# Designing a minibinder for a bacterial coiled coil domain-containing protein

The target is a coiled coil domain-containing protein from bacteria, or possibly one domain of it.

Target sequence: MNREQYIDNMAAKLKEWNAEVEKLEAKAQRAGTDAKKEISKEIQELRTKKNVAQDKLDDVKEAGEDAWKELQTEAEDAFEDIKSALDNAVNRFEDI

Starting binder sequence: MSIIEILREIKRLMRRLQRVIRELARAQRRAEAGNGGEAEREMVRLLRQIVRIMREITNLLRILTRALEAAA

All structures and binding outcomes here are computed predictions, not measurements.

## Q18E/I57V/E69W

Problem: What happens when the starting design, our baseline, takes Q18E in its first helix and I57V/E69W in its second?

Solution: The modelled interface deteriorates sharply, and the variant has no reliable bound position. In the baseline, binder Q18 rests on target L14, binder I57 on target I82, and binder E69 forms a salt bridge with target R92. The swaps put charge beside a leucine, shorten a nonpolar contact and remove an ion pair. Any of these could be responsible.

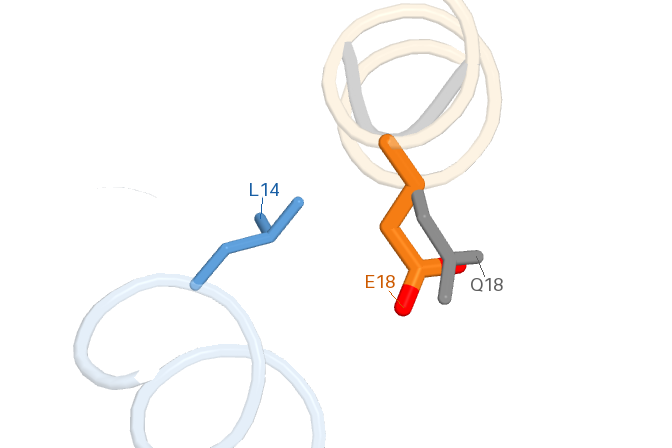
Q18E near target L14, with the variant overlaid on the baseline pose, the old side chain gray, the new one orange and the target blue. Throughout, dashed lines are the polar contacts of just the one model drawn; only those that persist from model to model count as bonds in the text.

## K11E/I21L/R55M

Problem: How does the binder fare with a reversed charge, a reshaped nonpolar side chain and one arginine fewer?

Solution: Predicted affinity decreases greatly. Binder K11 normally pairs with target E22 and E25, and binder R55 with target E74, while binder I21 lies against target M10 and A11. Glutamate at position 11 would face like charges, a plausible source of trouble, but no dependable pose emerges and the swaps cannot be separated.

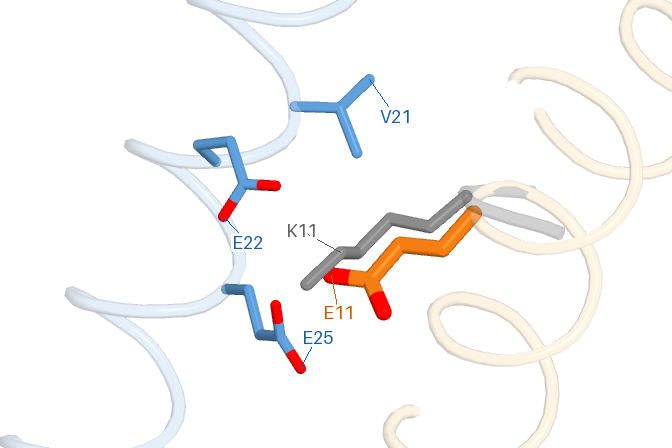
K11E with target V21, E22 and E25, the variant overlaid on the baseline pose.

## M54F

Problem: Does an aromatic ring suit position 54, midway along the binder's second helix?

Solution: The calculation strongly disfavors it and cannot place the variant with confidence. Binder M54 fits among target A75, A78, F79 and I82. Phenylalanine matches that nonpolar chemistry, so the likelier difficulty is shape: a rigid ring needs room that flexible methionine does not.

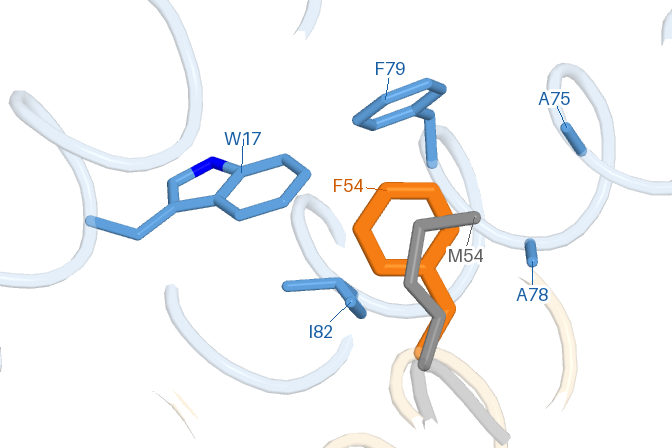
M54F among target W17, A75, A78, F79 and I82, the variant superposed on the baseline pose.

## R41K/L61V/E69Y

Problem: What follows from two conservative swaps and a new tyrosine, all in the second helix?

Solution: This variant underperforms badly in silico. Binder K41 still touches target A63, and binder V61 still meets target A85 and L86. Binder Y69 stays against target R92 but cannot form glutamate's salt bridge, and binder L64 leaves target A89. Those losses, or valine's shorter reach, may outweigh new contacts from binder I3 to target D34 and binder L68 to target I96.

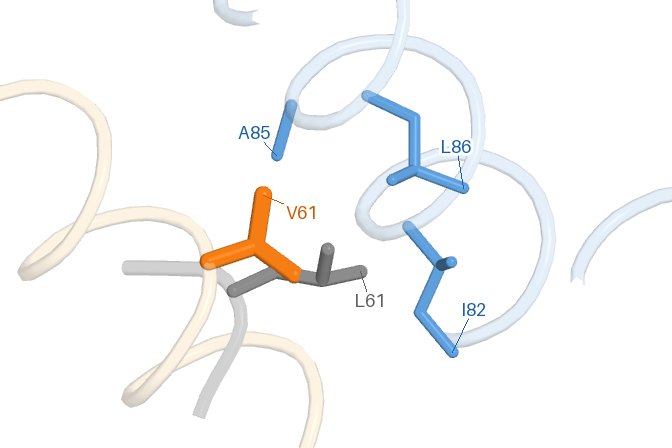
L61V beside target I82, A85 and L86.

## I3M/L24V/R52A

Problem: What does the model make of methionine near the binder's N-terminus and a smaller side chain in each helix?

Solution: Predicted affinity decreases steeply, with no trustworthy pose. Binder I3 and R52 only graze the target in the baseline, whereas binder L24 sits against target I7 and W68. That makes L24V a natural suspect, since valine is shorter and less suited to helices, though it is not tested alone.

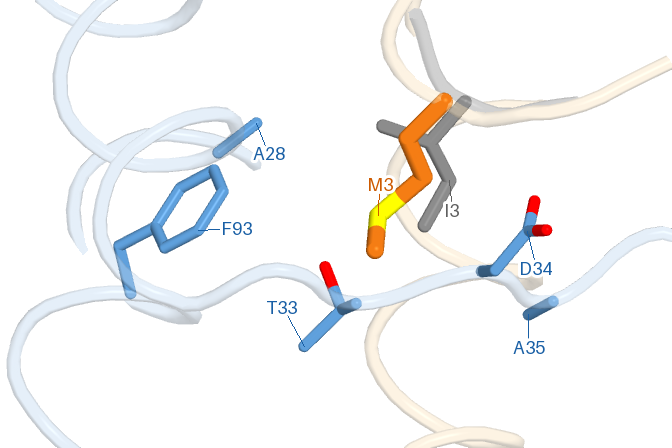
I3M near target A28, T33, D34, A35 and F93.

## L61R

Problem: Can arginine stand in for leucine at binder position 61?

Solution: The variant is heavily disfavored by the calculation, and its placement becomes uncertain. Binder L61 covers target A85 and L86, neither of which can pair with a charge. Arginine probably pays the cost of shedding water there with little in return.

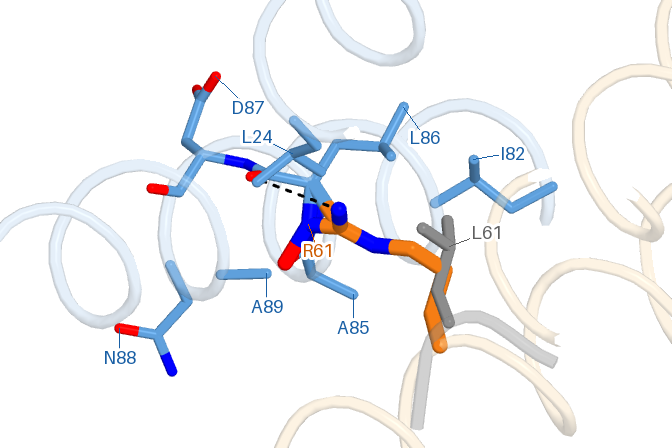
L61R with target L24, I82 and A85 through A89.

## I6V/Q28Y/I57K

Problem: How do valine and tyrosine in the first helix combine with lysine in the second?

Solution: The modelled interface deteriorates severely, leaving no convincing pose. In the baseline, binder I6 brushes target I39, binder Q28 leans on target I7, and binder I57 meets target I82. Lysine would bring charge to that last nonpolar contact, but the bulky tyrosine could also contribute.

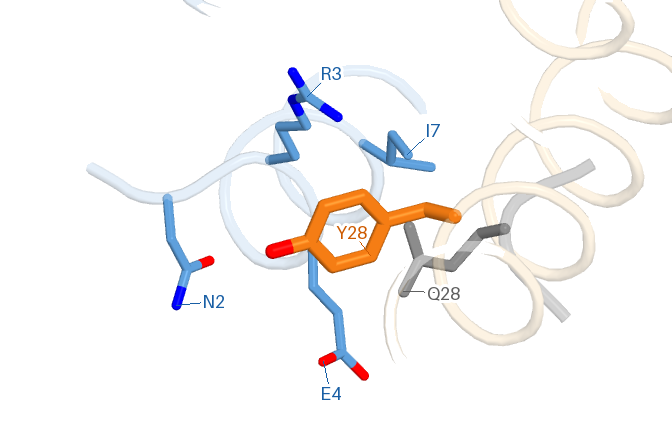
Q28Y near target N2, R3, E4 and I7.

## K11N/A25P/L64V

Problem: What if the first helix takes asparagine and proline, and the second a valine?

Solution: In silico, the variant underperforms by a wide margin and finds no settled position. Asparagine cannot keep binder K11's salt bridges to target E22 and E25, and valine shortens binder L64, which contacts target A89. Binder A25 hardly reaches target I7, but proline lacks the backbone hydrogen a helix needs, so it may disturb the fold itself.

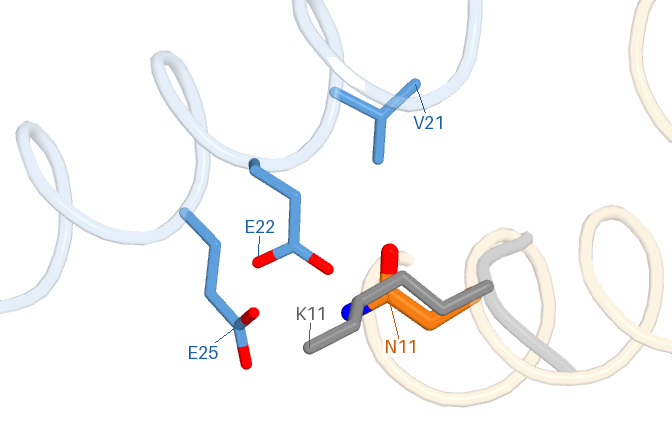
K11N with target V21, E22 and E25, the variant laid over the baseline pose.

## I21W

Problem: What does tryptophan do in place of isoleucine at binder position 21?

Solution: Predicted affinity decreases markedly. Binder I21 touches target M10 and A11. Tryptophan keeps both, adds target Y6, I7 and L14, and hydrogen bonds to the backbone of target I7. However, binder M14 loses target L14 and V21, and binder Q18 also loses target L14. The ring appears to gain its contacts at its neighbors' expense.

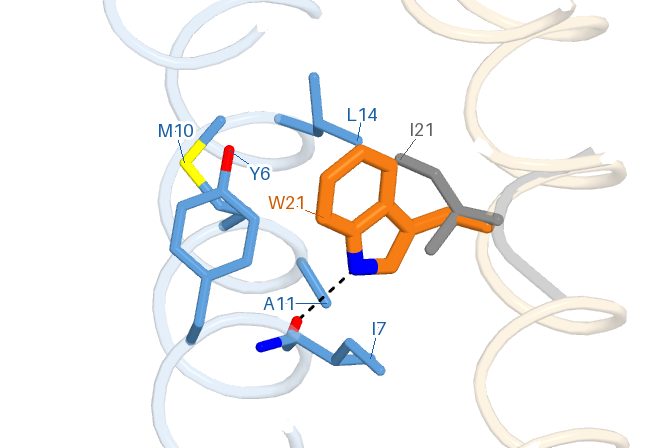
I21W among target Y6, I7, M10, A11 and L14.

## L7E/E32Q/E40I

Problem: What comes of adding a glutamate near the binder's N-terminus while removing two others?

Solution: The calculation disfavors this variant strongly and offers no reliable pose. E32Q should ease repulsion from target E4. Yet L7E puts an acid where leucine rests on target L24 and E25, and E40I removes a salt bridge to target R3. Either could overwhelm that relief.

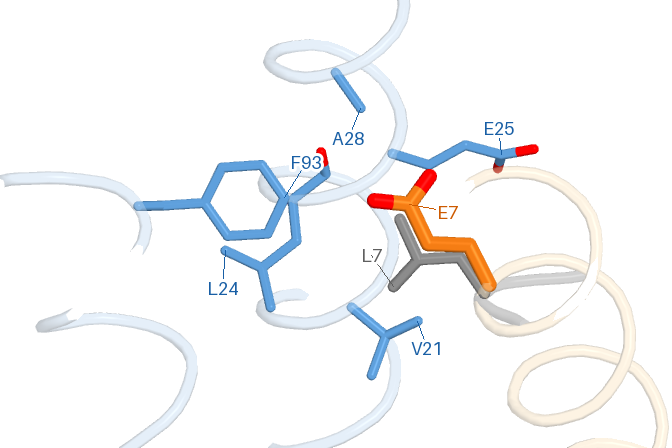
L7E near target V21, L24, E25, A28 and F93, the variant overlaid on the baseline pose.

## G37F

Problem: Does it matter if the glycine at the start of the binder's second helix becomes phenylalanine?

Solution: The modelled interface deteriorates drastically, with no well-defined pose. Binder G37 has no lasting target contact, so contacts do not explain this. The turn between the helices may need glycine's backbone freedom.

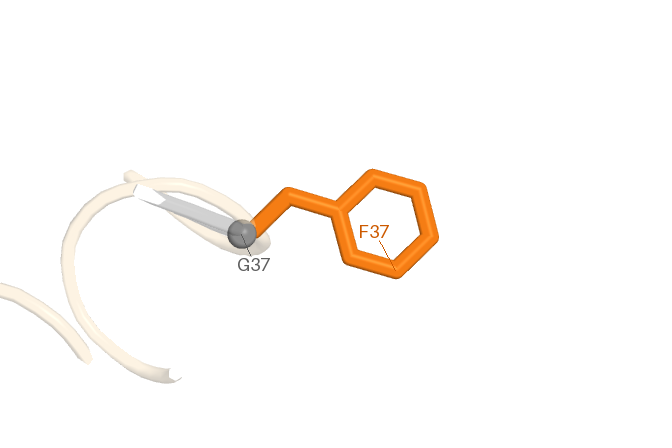
G37F, with no target residue close enough to be drawn.

## V44W

Problem: How does the binder respond to tryptophan at position 44, early in its second helix?

Solution: It underperforms greatly in silico. Binder V44 meets target A63, A67 and L71, while tryptophan keeps L71 and trades the alanines for target K61. Farther along, binder I57 and L64 lose target I82 and A89, respectively, suggesting that the large ring shifts the helix.

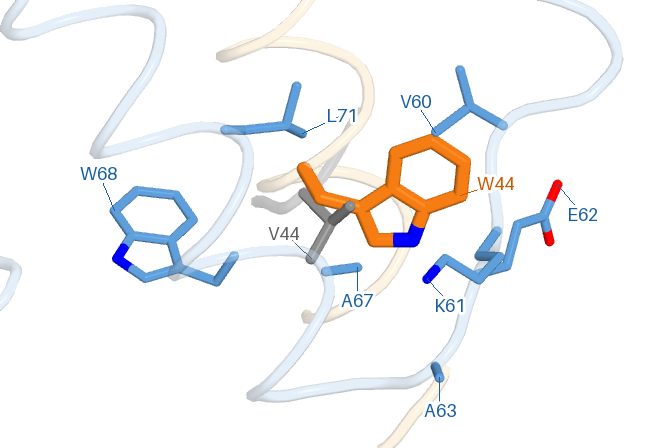
V44W beside target V60 through A63, A67, W68 and L71.

## M14Q

Problem: Can glutamine replace the similarly sized methionine at binder position 14?

Solution: Predicted affinity decreases sharply, and the model cannot settle on a pose. Binder M14 nestles among target L14, W17, N18 and V21. In this mostly nonpolar patch, a buried amide would probably lack enough hydrogen-bond partners.

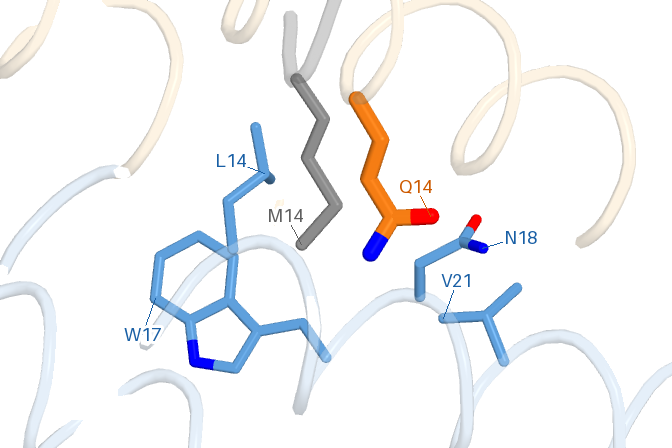
M14Q among target L14, W17, N18 and V21.

## M43W

Problem: What is the effect of enlarging binder M43 to tryptophan?

Solution: The calculation disfavors the variant. Tryptophan keeps methionine's contact with target W68 and adds target R3. Binder Q28 also reaches target R3, and binder R48 reaches target V60. But binder I21, L24 and R41 lose target A11, W68 and A63, respectively, so the added bulk may disrupt nearby packing.

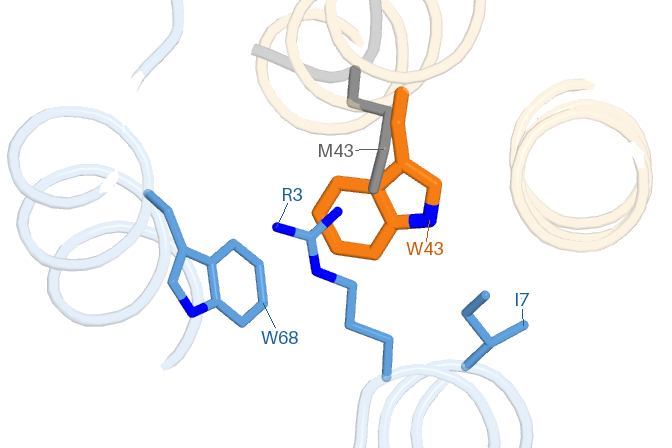
M43W with target R3, I7 and W68.

## M43A

Problem: What is the effect of shrinking binder M43 to alanine?

Solution: The modelled interface improves, and this variant becomes the baseline. Alanine only skims target W68, and binder V44 loses target A67, but binder Q28 now lies against target R3 and hydrogen bonds to it. Together with the tryptophan result, this suggests that a small side chain lets the surrounding residues settle more comfortably.

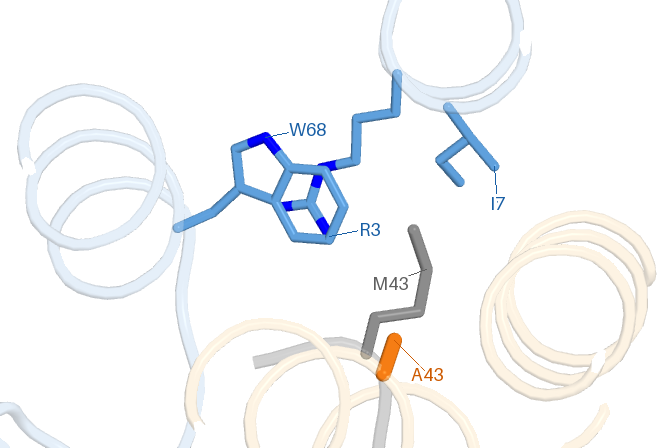
M43A with target R3, I7 and W68.

## V44I

Problem: With M43A in place, what does one more carbon at binder position 44 do?

Solution: Predicted affinity is essentially unchanged, so the baseline keeps valine. In this baseline, binder V44 touches target E62 and A63. Isoleucine retains E62 and exchanges A63 for target A67 and W68, apparently an even trade.

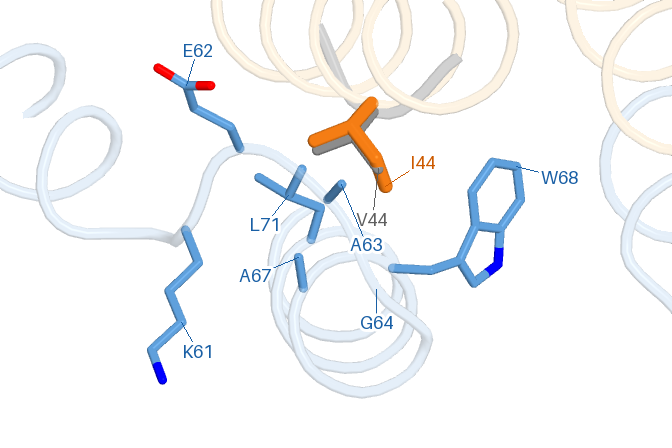
V44I beside target K61 through G64, A67, W68 and L71.

## K11M/Q49E/M54A

Problem: How does the binder fare with methionine in its first helix and glutamate and alanine in its second?

Solution: The variant outperforms the baseline in silico, and all three swaps are carried forward. Binder M11 gives up lysine's salt bridges but lies along target V21, E22 and E25, so those ion pairs are dispensable in this combination. Binder position 49 has no persistent target contact before or after.

Binder A54 touches target F79, where methionine met target W17, A75, A78 and I82. Binder L17 also gains target F79, binder L47 trades target M10 for Q72, and binder T58 hydrogen bonds to the backbone of target I82, although binder L64 loses target A89. Less bulk at position 54 may allow closer seating, consistent with M54F, but no single swap can be credited.

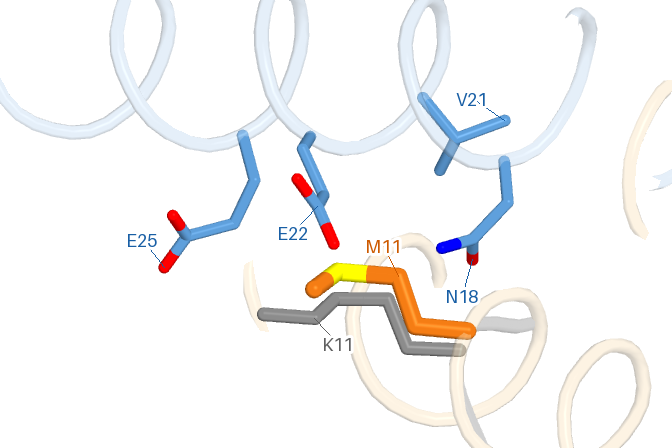
K11M with target N18, V21, E22 and E25.

## L68F

Problem: Does phenylalanine near the binder's C-terminus change the prediction?

Solution: The variant performs about equally in silico, and the baseline keeps leucine. The ring extends leucine's contacts with target R92 and F93 to target L24, A89 and I96. Binder T65 gains a hydrogen bond to the backbone of target A89, while binder L64 loses target F93. Broader contact brings no clear computed advantage.

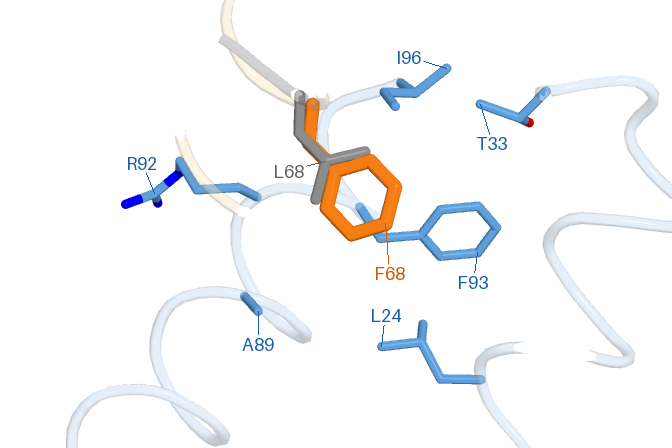
L68F among target L24, T33, A89, R92, F93 and I96.

## V44H/T58V/L68V

Problem: What results from a histidine and two valines along the second helix?

Solution: The calculation shows no clear preference, so the baseline stands. Binder H44 leaves target E62, contacts target A63, A67, W68 and L71, and hydrogen bonds to the backbone of target G64 and W68. Binder V58 touches target D81 and I82 without threonine's hydrogen bond, and binder V68 adds target I96. Elsewhere, binder I50 gains target F79, while binder L47 and R48 lose target Q72 and L57, respectively. Gains and losses may cancel.

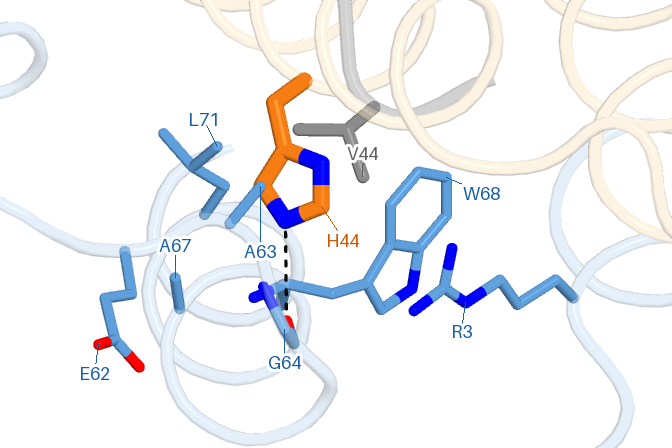
V44H with target R3, E62 through G64, A67, W68 and L71.

## What the predictions favor

The best design carries K11M/M43A/Q49E/M54A. It outperforms the starting design in silico, and its interface is modelled with confidence.

Final binder sequence: MSIIEILREIMRLMRRLQRVIRELARAQRRAEAGNGGEAEREAVRLLREIVRIAREITNLLRILTRALEAAA

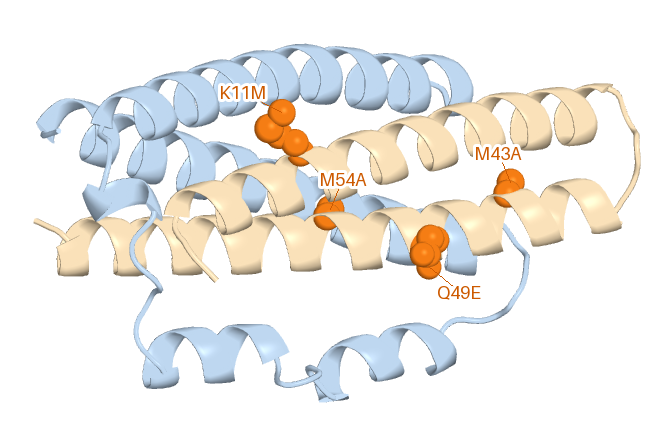
The final complex, with the target pale blue, the binder pale orange and side chains that differ from the start as orange spheres.

The predictions favor nonpolar side chains of moderate size along both binder helices. In the first, L7, M11, M14, I21 and L24 follow the target from E25 back to I7. In the second, L47, I57, L61 and L68 cover the target from W68 to F93. Single swaps argue most clearly for keeping binder positions 14 and 61 nonpolar.

Alanine is favored at binder position 43, beside target W68, and belongs to a favored combination at position 54, beside target F79. Binder positions 44 and 68 accept some variety. The best model also has salt bridges from binder R8, E40, R52 and R55 to target E25, R3, D58 and E74, respectively, though none is tested alone.

The calculations advise against tryptophan at binder positions 21, 43 and 44, and phenylalanine at 37 and 54. Against this target, a side chain that leaves room for its neighbors can fare better in the model than one that touches more of the surface.